# Mutating a minibinder against a NifU N-terminal domain protein

A lone arginine stands out among the acidic and hydrophobic side chains of this binding site. It belongs to the target, a NIF system FeS cluster assembly NifU N-terminal domain-containing protein from Hyphomicrobiales.

Target sequence: MSDNIYSDKILEYAAHISRIGRLNNPDATSKKQAHPCGSTITVDLKVEDHIVIDFAHEIHACVLGQASASLLASHIIGQTTQDLKILRKVIYQMLTQDGPSPQAPFEDFSCLQPIKDYKVRHAATLLPFDATIDCIQQIEENKCSNHSFDKKK

The starting design was a 75-residue minibinder: QSSRYPFKPMSKKEIKALGKRYAREVLESGVDLNDLEKVKPLLKKFFKEDNLPDKQAKLFDDGGLVLSYAEEMQQ

Predicted complex (target, then binder):
Amino acid sequence: MSDNIYSDKILEYAAHISRIGRLNNPDATSKKQAHPCGSTITVDLKVEDHIVIDFAHEIHACVLGQASASLLASHIIGQTTQDLKILRKVIYQMLTQDGPSPQAPFEDFSCLQPIKDYKVRHAATLLPFDATIDCIQQIEENKCSNHSFDKKK
Amino acid sequence: QSSRYPFKPMSKKEIKALGKRYAREVLESGVDLNDLEKVKPLLKKFFKEDNLPDKQAKLFDDGGLVLSYAEEMQQ
Repeated sequence: MSDNIYSDKILEYAAHISRIGRLNNPDATSKKQAHPCGSTITVDLKVEDHIVIDFAHEIHACVLGQASASLLASHIIGQTTQDLKILRKVIYQMLTQDGPSPQAPFEDFSCLQPIKDYKVRHAATLLPFDATIDCIQQIEENKCSNHSFDKKK
Repeated sequence: QSSRYPFKPMSKKEIKALGKRYAREVLESGVDLNDLEKVKPLLKKFFKEDNLPDKQAKLFDDGGLVLSYAEEMQQ
């Protein structure tokens, strides 16, 4: 039944999105669009010593995309870039490969699990994670290109 | 909710109430709930009648929440 994916937790996260806006001096920016629904997100990210120290986003999405972005925004500060890569992989496997839901500190992300049965919604649900991983990739590629000059590790 | 306010996020209670109202209106229209090609334009008509800002309308325009409520009401 379709009402199983629109749980109270999903609606609560969709209604209470933090960190809406843009950063003044992000280390990376990523703009992504989910097809075919047309949901969009812009993510700005700042990272220091492989730890996310600041995050902002602008999102135009359905309830599920809003909830997904809200979940990430609420949990991302202080996380390592590696843990975020792992989180995106865990969410992807949960939605598409019957994988388990995330463990601490990402337990609330389990509210996304029912979306696994609605393939047309997977892209919108992954959108905030995809944009964040793109930001991380940009930061890592810039560090590789300018290793001794721009950034340490 | 007016487009003059830069952002006033809908509360959970408001999302539920509006979603259920649109669900009742869809059911009253008589359109087939499985026919998204008719349901989506109908929702857009409702959004215009309410002067619902685009960001808030985006919450409902895929029909997912609205049709979930409509199916529940038919039980």

A script chose the mutations, each tried on the current lead, meaning the best design up to that point. All structures and binding outcomes here were computed, and none was measured in an experiment.

## Trial 1: K58A

The predicted effect of K58A on binding was strongly favorable. In binder helix 3, the lysine had hydrogen-bonded to the backbone of target C37 and rested against target H60 and A61. Alanine gave up the hydrogen bond but kept both packing partners. Perhaps confining a long, charged side chain here cost more than the bond repaid. K58A was carried forward.

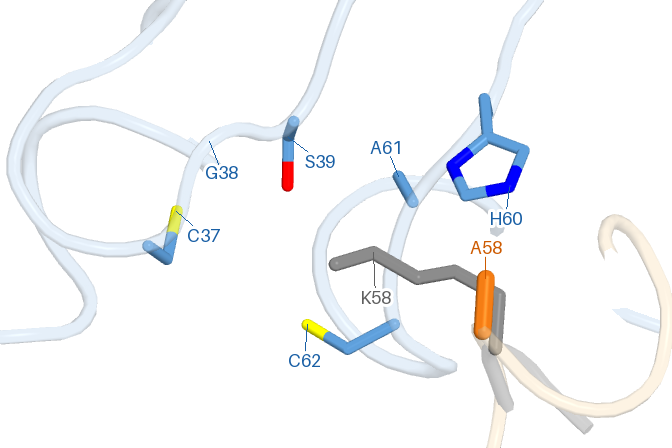
K58A near target C37, H60 and A61, with the old side chain in gray, the new one in orange and target residues in blue. In every panel, a dashed line is a polar contact in that particular model; a bond that most other predictions lack is treated as absent in the text.

## Trial 2: K12A

For the K12A variant, modelled binding to the target deteriorated sharply. From binder helix 1, K12 had lain against target D8, L11 and E12, forming salt bridges with both acids. Alanine still touched L11 and E12 but had no charge to offer, and binder A58 also lost contact with target H60. The missing salt bridges were a likely cause, and the lysine stayed.

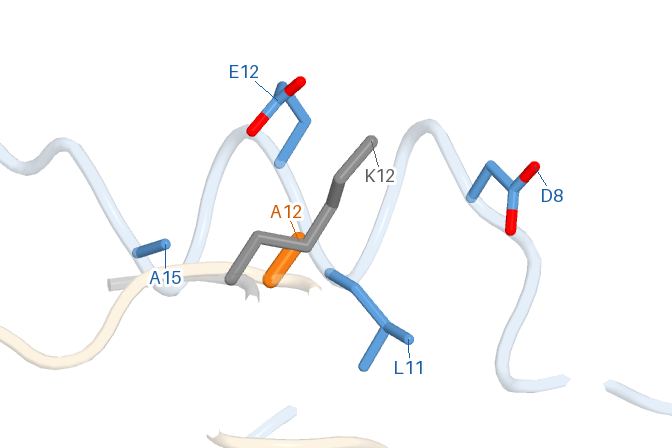
K12A beside target D8, L11, E12 and A15.

## Trial 3: L65V

The L65V variant's computed affinity appeared far lower than that of the current lead. In binder helix 4, L65 had packed against target Y6 and hydrogen-bonded to it through the backbone. The valine variant could not be placed reliably on the target, so its contacts were unknown. Valine is shorter, branches close to the backbone and is less suited to helices, any of which may have mattered. The mutation was dropped.

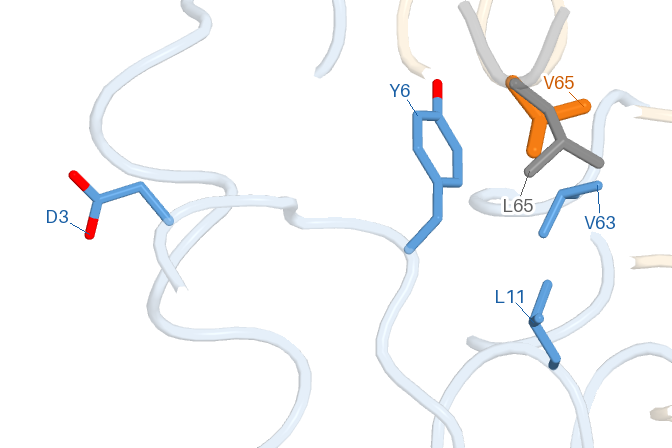
L65V with target D3, Y6, L11 and V63.

## Trial 4: D62E

The effect of D62E on predicted binding was severely detrimental. D62, in the binder loop between helices 3 and 4, had formed a salt bridge with the site's arginine, R121. With glutamate, no dependable binding arrangement emerged. Since glutamate keeps the charge and adds just one methylene group, the position seemed to depend on geometry as well as charge. Aspartate was retained.

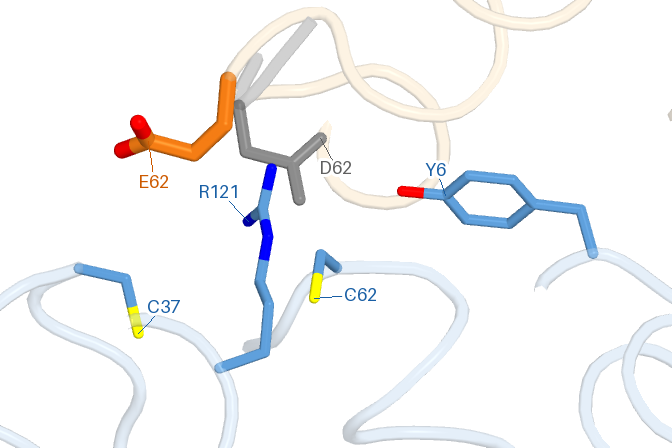
D62E with target Y6, C37, C62 and R121.

## Trial 5: L65F

For the L65F variant, binding was predicted to deteriorate greatly. Leucine's packing and backbone hydrogen bond with target Y6 gave way to a complex too uncertain to interpret. Phenylalanine is also hydrophobic, but its rigid ring is bulkier. Taken with valine, it suggested that this helix 4 position needed leucine's particular shape, and L65 remained.

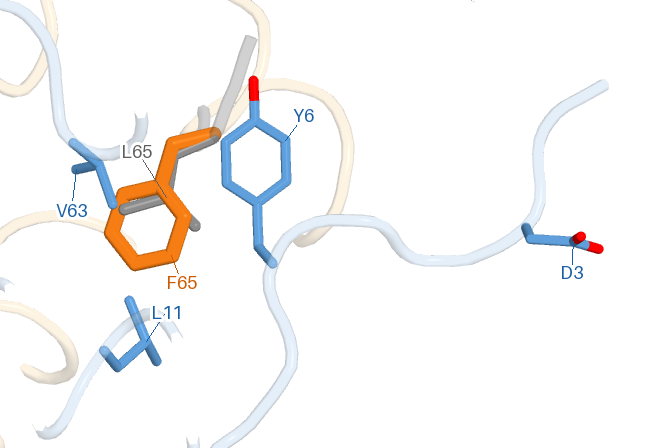
L65F near target D3, Y6, L11 and V63.

## Trial 6: A58H

Compared with the current lead, the A58H variant had a much lower expected affinity. Alanine in helix 3 had touched target H60 and A61. Histidine kept the H60 contact and added a hydrogen bond to it, but lost A61. Both lysine and histidine had now made a hydrogen bond from here and fared far worse than alanine, which pointed to a preference for a small side chain. A58 stayed.

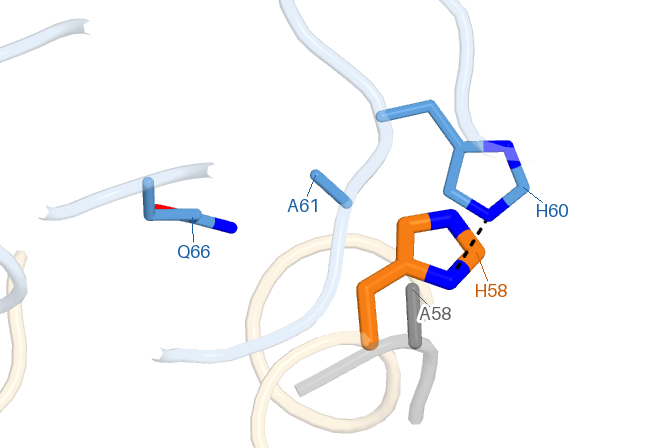
A58H beside target H60, A61 and Q66.

## Trial 7: D61S

The computed effect of D61S on binding was favorable. At this position at the end of binder helix 3, neither aspartate nor serine made a lasting contact with the target, so the contacts did not explain the gain. One possibility was that removing a negative charge beside binder D62 helped the adjoining loop settle. D61S joined K58A in the current lead.

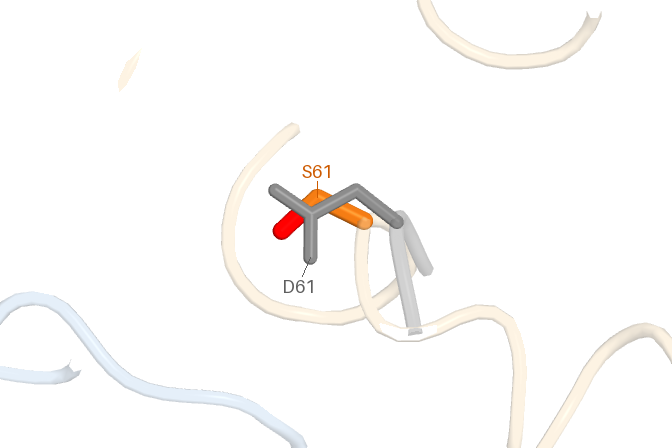
D61S, with no target residue close enough to be drawn.

## Trial 8: F7Y

For the F7Y variant, predicted binding persisted essentially unchanged. F7, in the loop ahead of binder helix 1, had only grazed target I20 and Q66, while tyrosine settled against I20. Both side chains offer an aromatic ring to that hydrophobic residue, and the added hydroxyl apparently made little difference. The current lead kept phenylalanine.

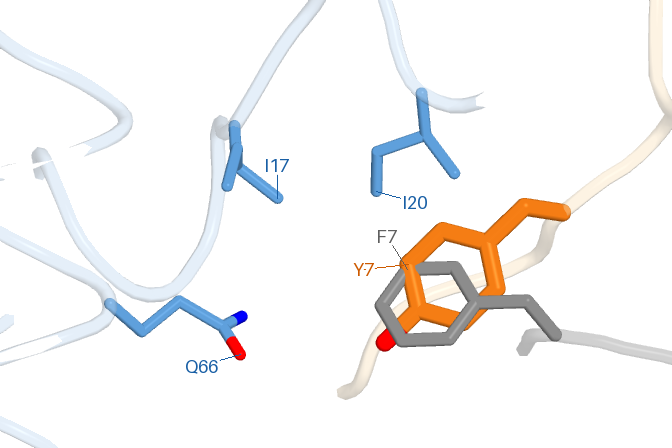
F7Y with target I17, I20 and Q66.

## Trial 9: K12A with D61S in place

Tried on the updated lead, K12A gave a far lower modelled affinity. As before, alanine in helix 1 preserved contact with target L11 and E12 but forfeited the salt bridges to target D8 and E12. The same result in a second background strengthened the inference that this acidic patch called for a positive partner. K12 was kept.

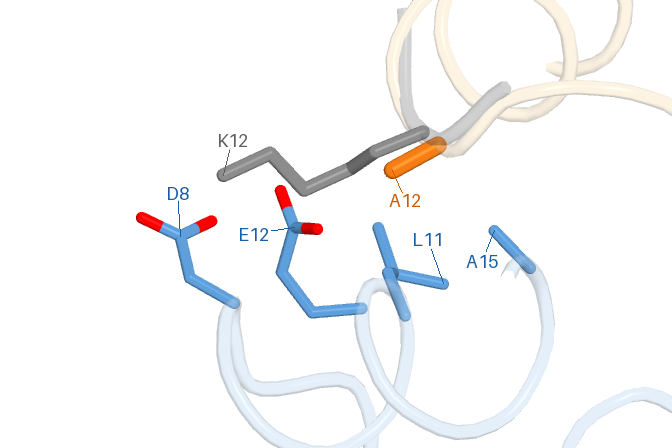
K12A near target D8, L11, E12 and A15.

## Trial 10: L59M

The predicted effect of L59M on binding was detrimental. L59, in binder helix 3, had nestled against target V63 and Q66, with a hydrogen bond joining its backbone to that of V63. Methionine retained only the Q66 contact. Elsewhere, binder Y5 gained contact with target I20, while binder K12 lost its salt bridge to target D8. Leucine's branched tip may have held the backbones together better than flexible methionine could. The mutation was discarded.

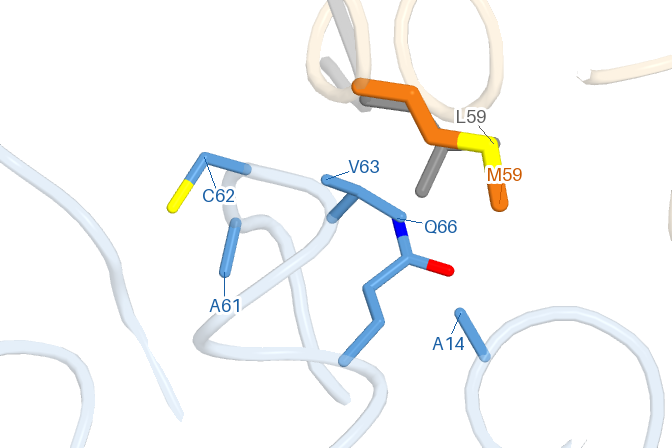
L59M among target A14, A61, C62, V63 and Q66.

## Trial 11: S68N

For the S68N variant, computed binding stayed about the same. Serine in binder helix 4 had leaned on target Y6, and asparagine did likewise. The larger polar side chain found no new partner, which fitted the neutral result. Serine stayed in the current lead.

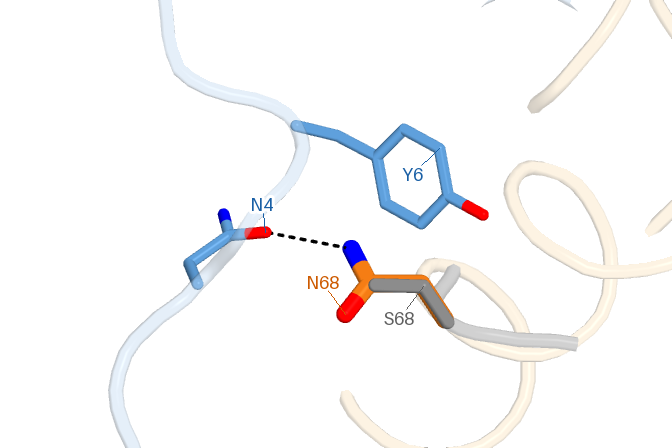
S68N beside target N4 and Y6.

## Trial 12: K12P

The K12P variant's predicted affinity fell far below that of the current lead. Proline still touched target D8, L11 and E12, but the salt bridges vanished and the binder shifted. Binder I15 moved from target A15 to L11, binder P9 met target H16, and the backbone of binder A58 hydrogen-bonded to target Q66. Meanwhile, binder L59 lost both its packing and its backbone bond with target V63.

As with alanine, the missing charge probably mattered, and proline's constrained backbone may also have altered helix 1. The mutation was not kept.

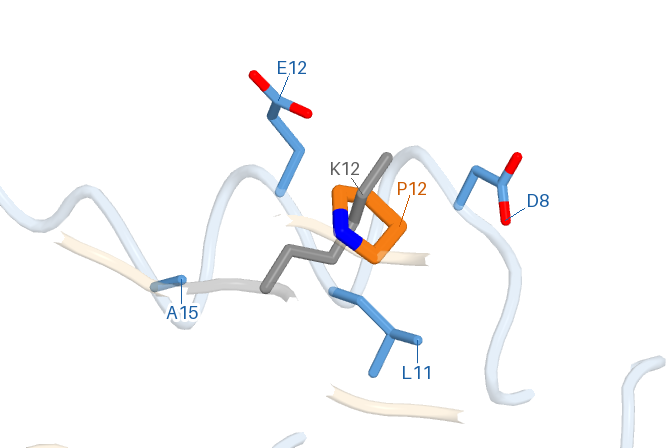
K12P with target D8, L11, E12 and A15.

## Trial 13: D62W

The modelled effect of D62W on binding was highly detrimental. A large, neutral ring system replaced the loop aspartate that had paired with target R121, and the variant had no trustworthy placement on the target. Together with the glutamate result, this suggested that the position needed a side chain both short and acidic. D62 remained.

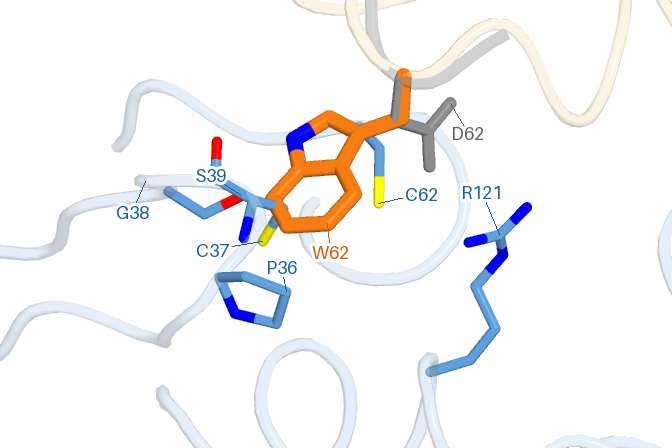
D62W, laid onto the earlier design's pose, with target P36, C37, C62 and R121.

## Trial 14: G64Y

For the G64Y variant, expected binding deteriorated steeply. Glycine in binder helix 4 had just brushed target Y6 and R121, and tyrosine pressed against both. However, binder K12 lost its salt bridge to target D8, binder L59 its backbone bond to target V63, and binder L65 its contact with target L11. The ring may have acted as a wedge, gaining local contact while loosening the wider interface. Glycine was retained.

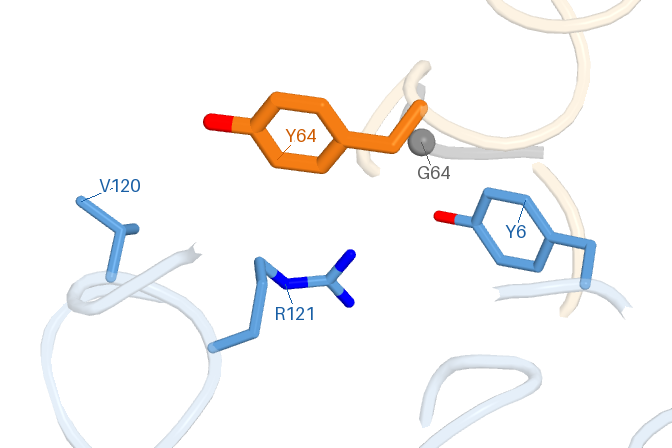
G64Y near target Y6, V120 and R121.

## Trial 15: K55S

The K55S variant's computed affinity appeared higher than that of the current lead. Lysine in binder helix 3 had skimmed target I59 and H60, and serine only skimmed H60. The clearer changes lay elsewhere: binder F7 gained packing against target Q66, and binder L65 gained a backbone hydrogen bond to target Y6 while losing contact with target L11. Trimming a long side chain may have let the binder seat itself better. K55S was carried forward.

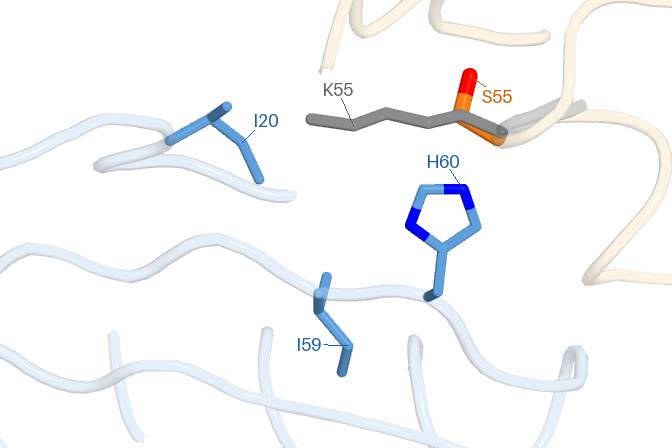
K55S beside target I20, I59 and H60.

## Trial 16: Y5L

The predicted effect of Y5L on binding was roughly neutral. Y5, in the binder's opening loop, had lain along target E58, I59 and H60 and hydrogen-bonded to the I59 backbone. Leucine made no consistent contact with the target. The contacts did not explain why losing so much cost so little. Tyrosine stayed.

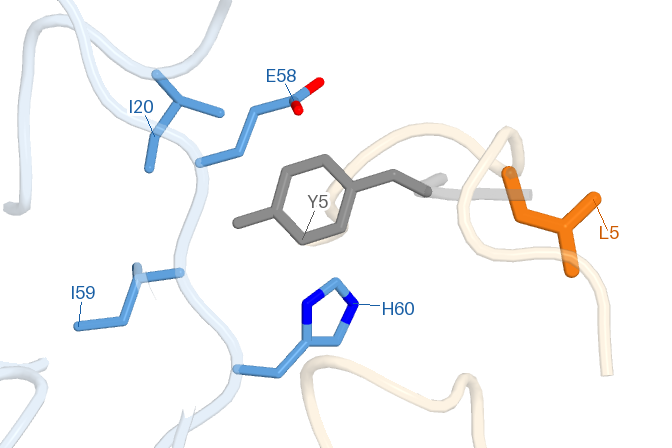
Y5L with target I20, E58, I59 and H60.

## The final design: K55S, K58A and D61S

The best design carried K55S, K58A and D61S, and was predicted to bind far better than the start, with a confidently modelled interface.

Final sequence: QSSRYPFKPMSKKEIKALGKRYAREVLESGVDLNDLEKVKPLLKKFFKEDNLPDSQAALFSDGGLVLSYAEEMQQ

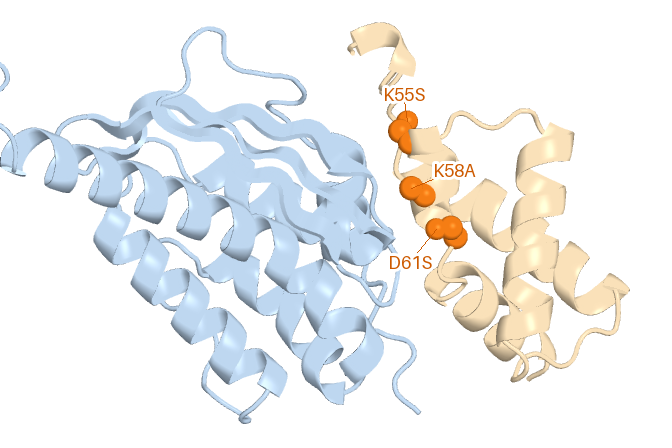
The final complex, with the target in pale blue, the binder in pale orange and the side chains changed by K55S, K58A and D61S as orange spheres.

## What this target wants from a binder

The predictions favored two charged anchors on the binder: a lysine at position 12 facing target D8 and E12, and an aspartate at 62 facing target R121. They also favored two leucines, at 59 against target V63 and Q66 and at 65 against target Y6, each accompanied by a backbone hydrogen bond. Even conservative replacements at 59, 62 and 65 weakened predicted binding.

Around these anchors, the predictions preferred small, uncharged binder residues: serine at 55 and 61, alanine at 58 and glycine at 64. Positions 5, 7 and 68 each tolerated the one alternative tried. Binder I15 and K16 also contacted the target but were never varied.

By these predictions, the changes to avoid were removing an anchor's charge, altering its length or branching, and adding bulk at 58 or 64, even when that bulk made a new contact.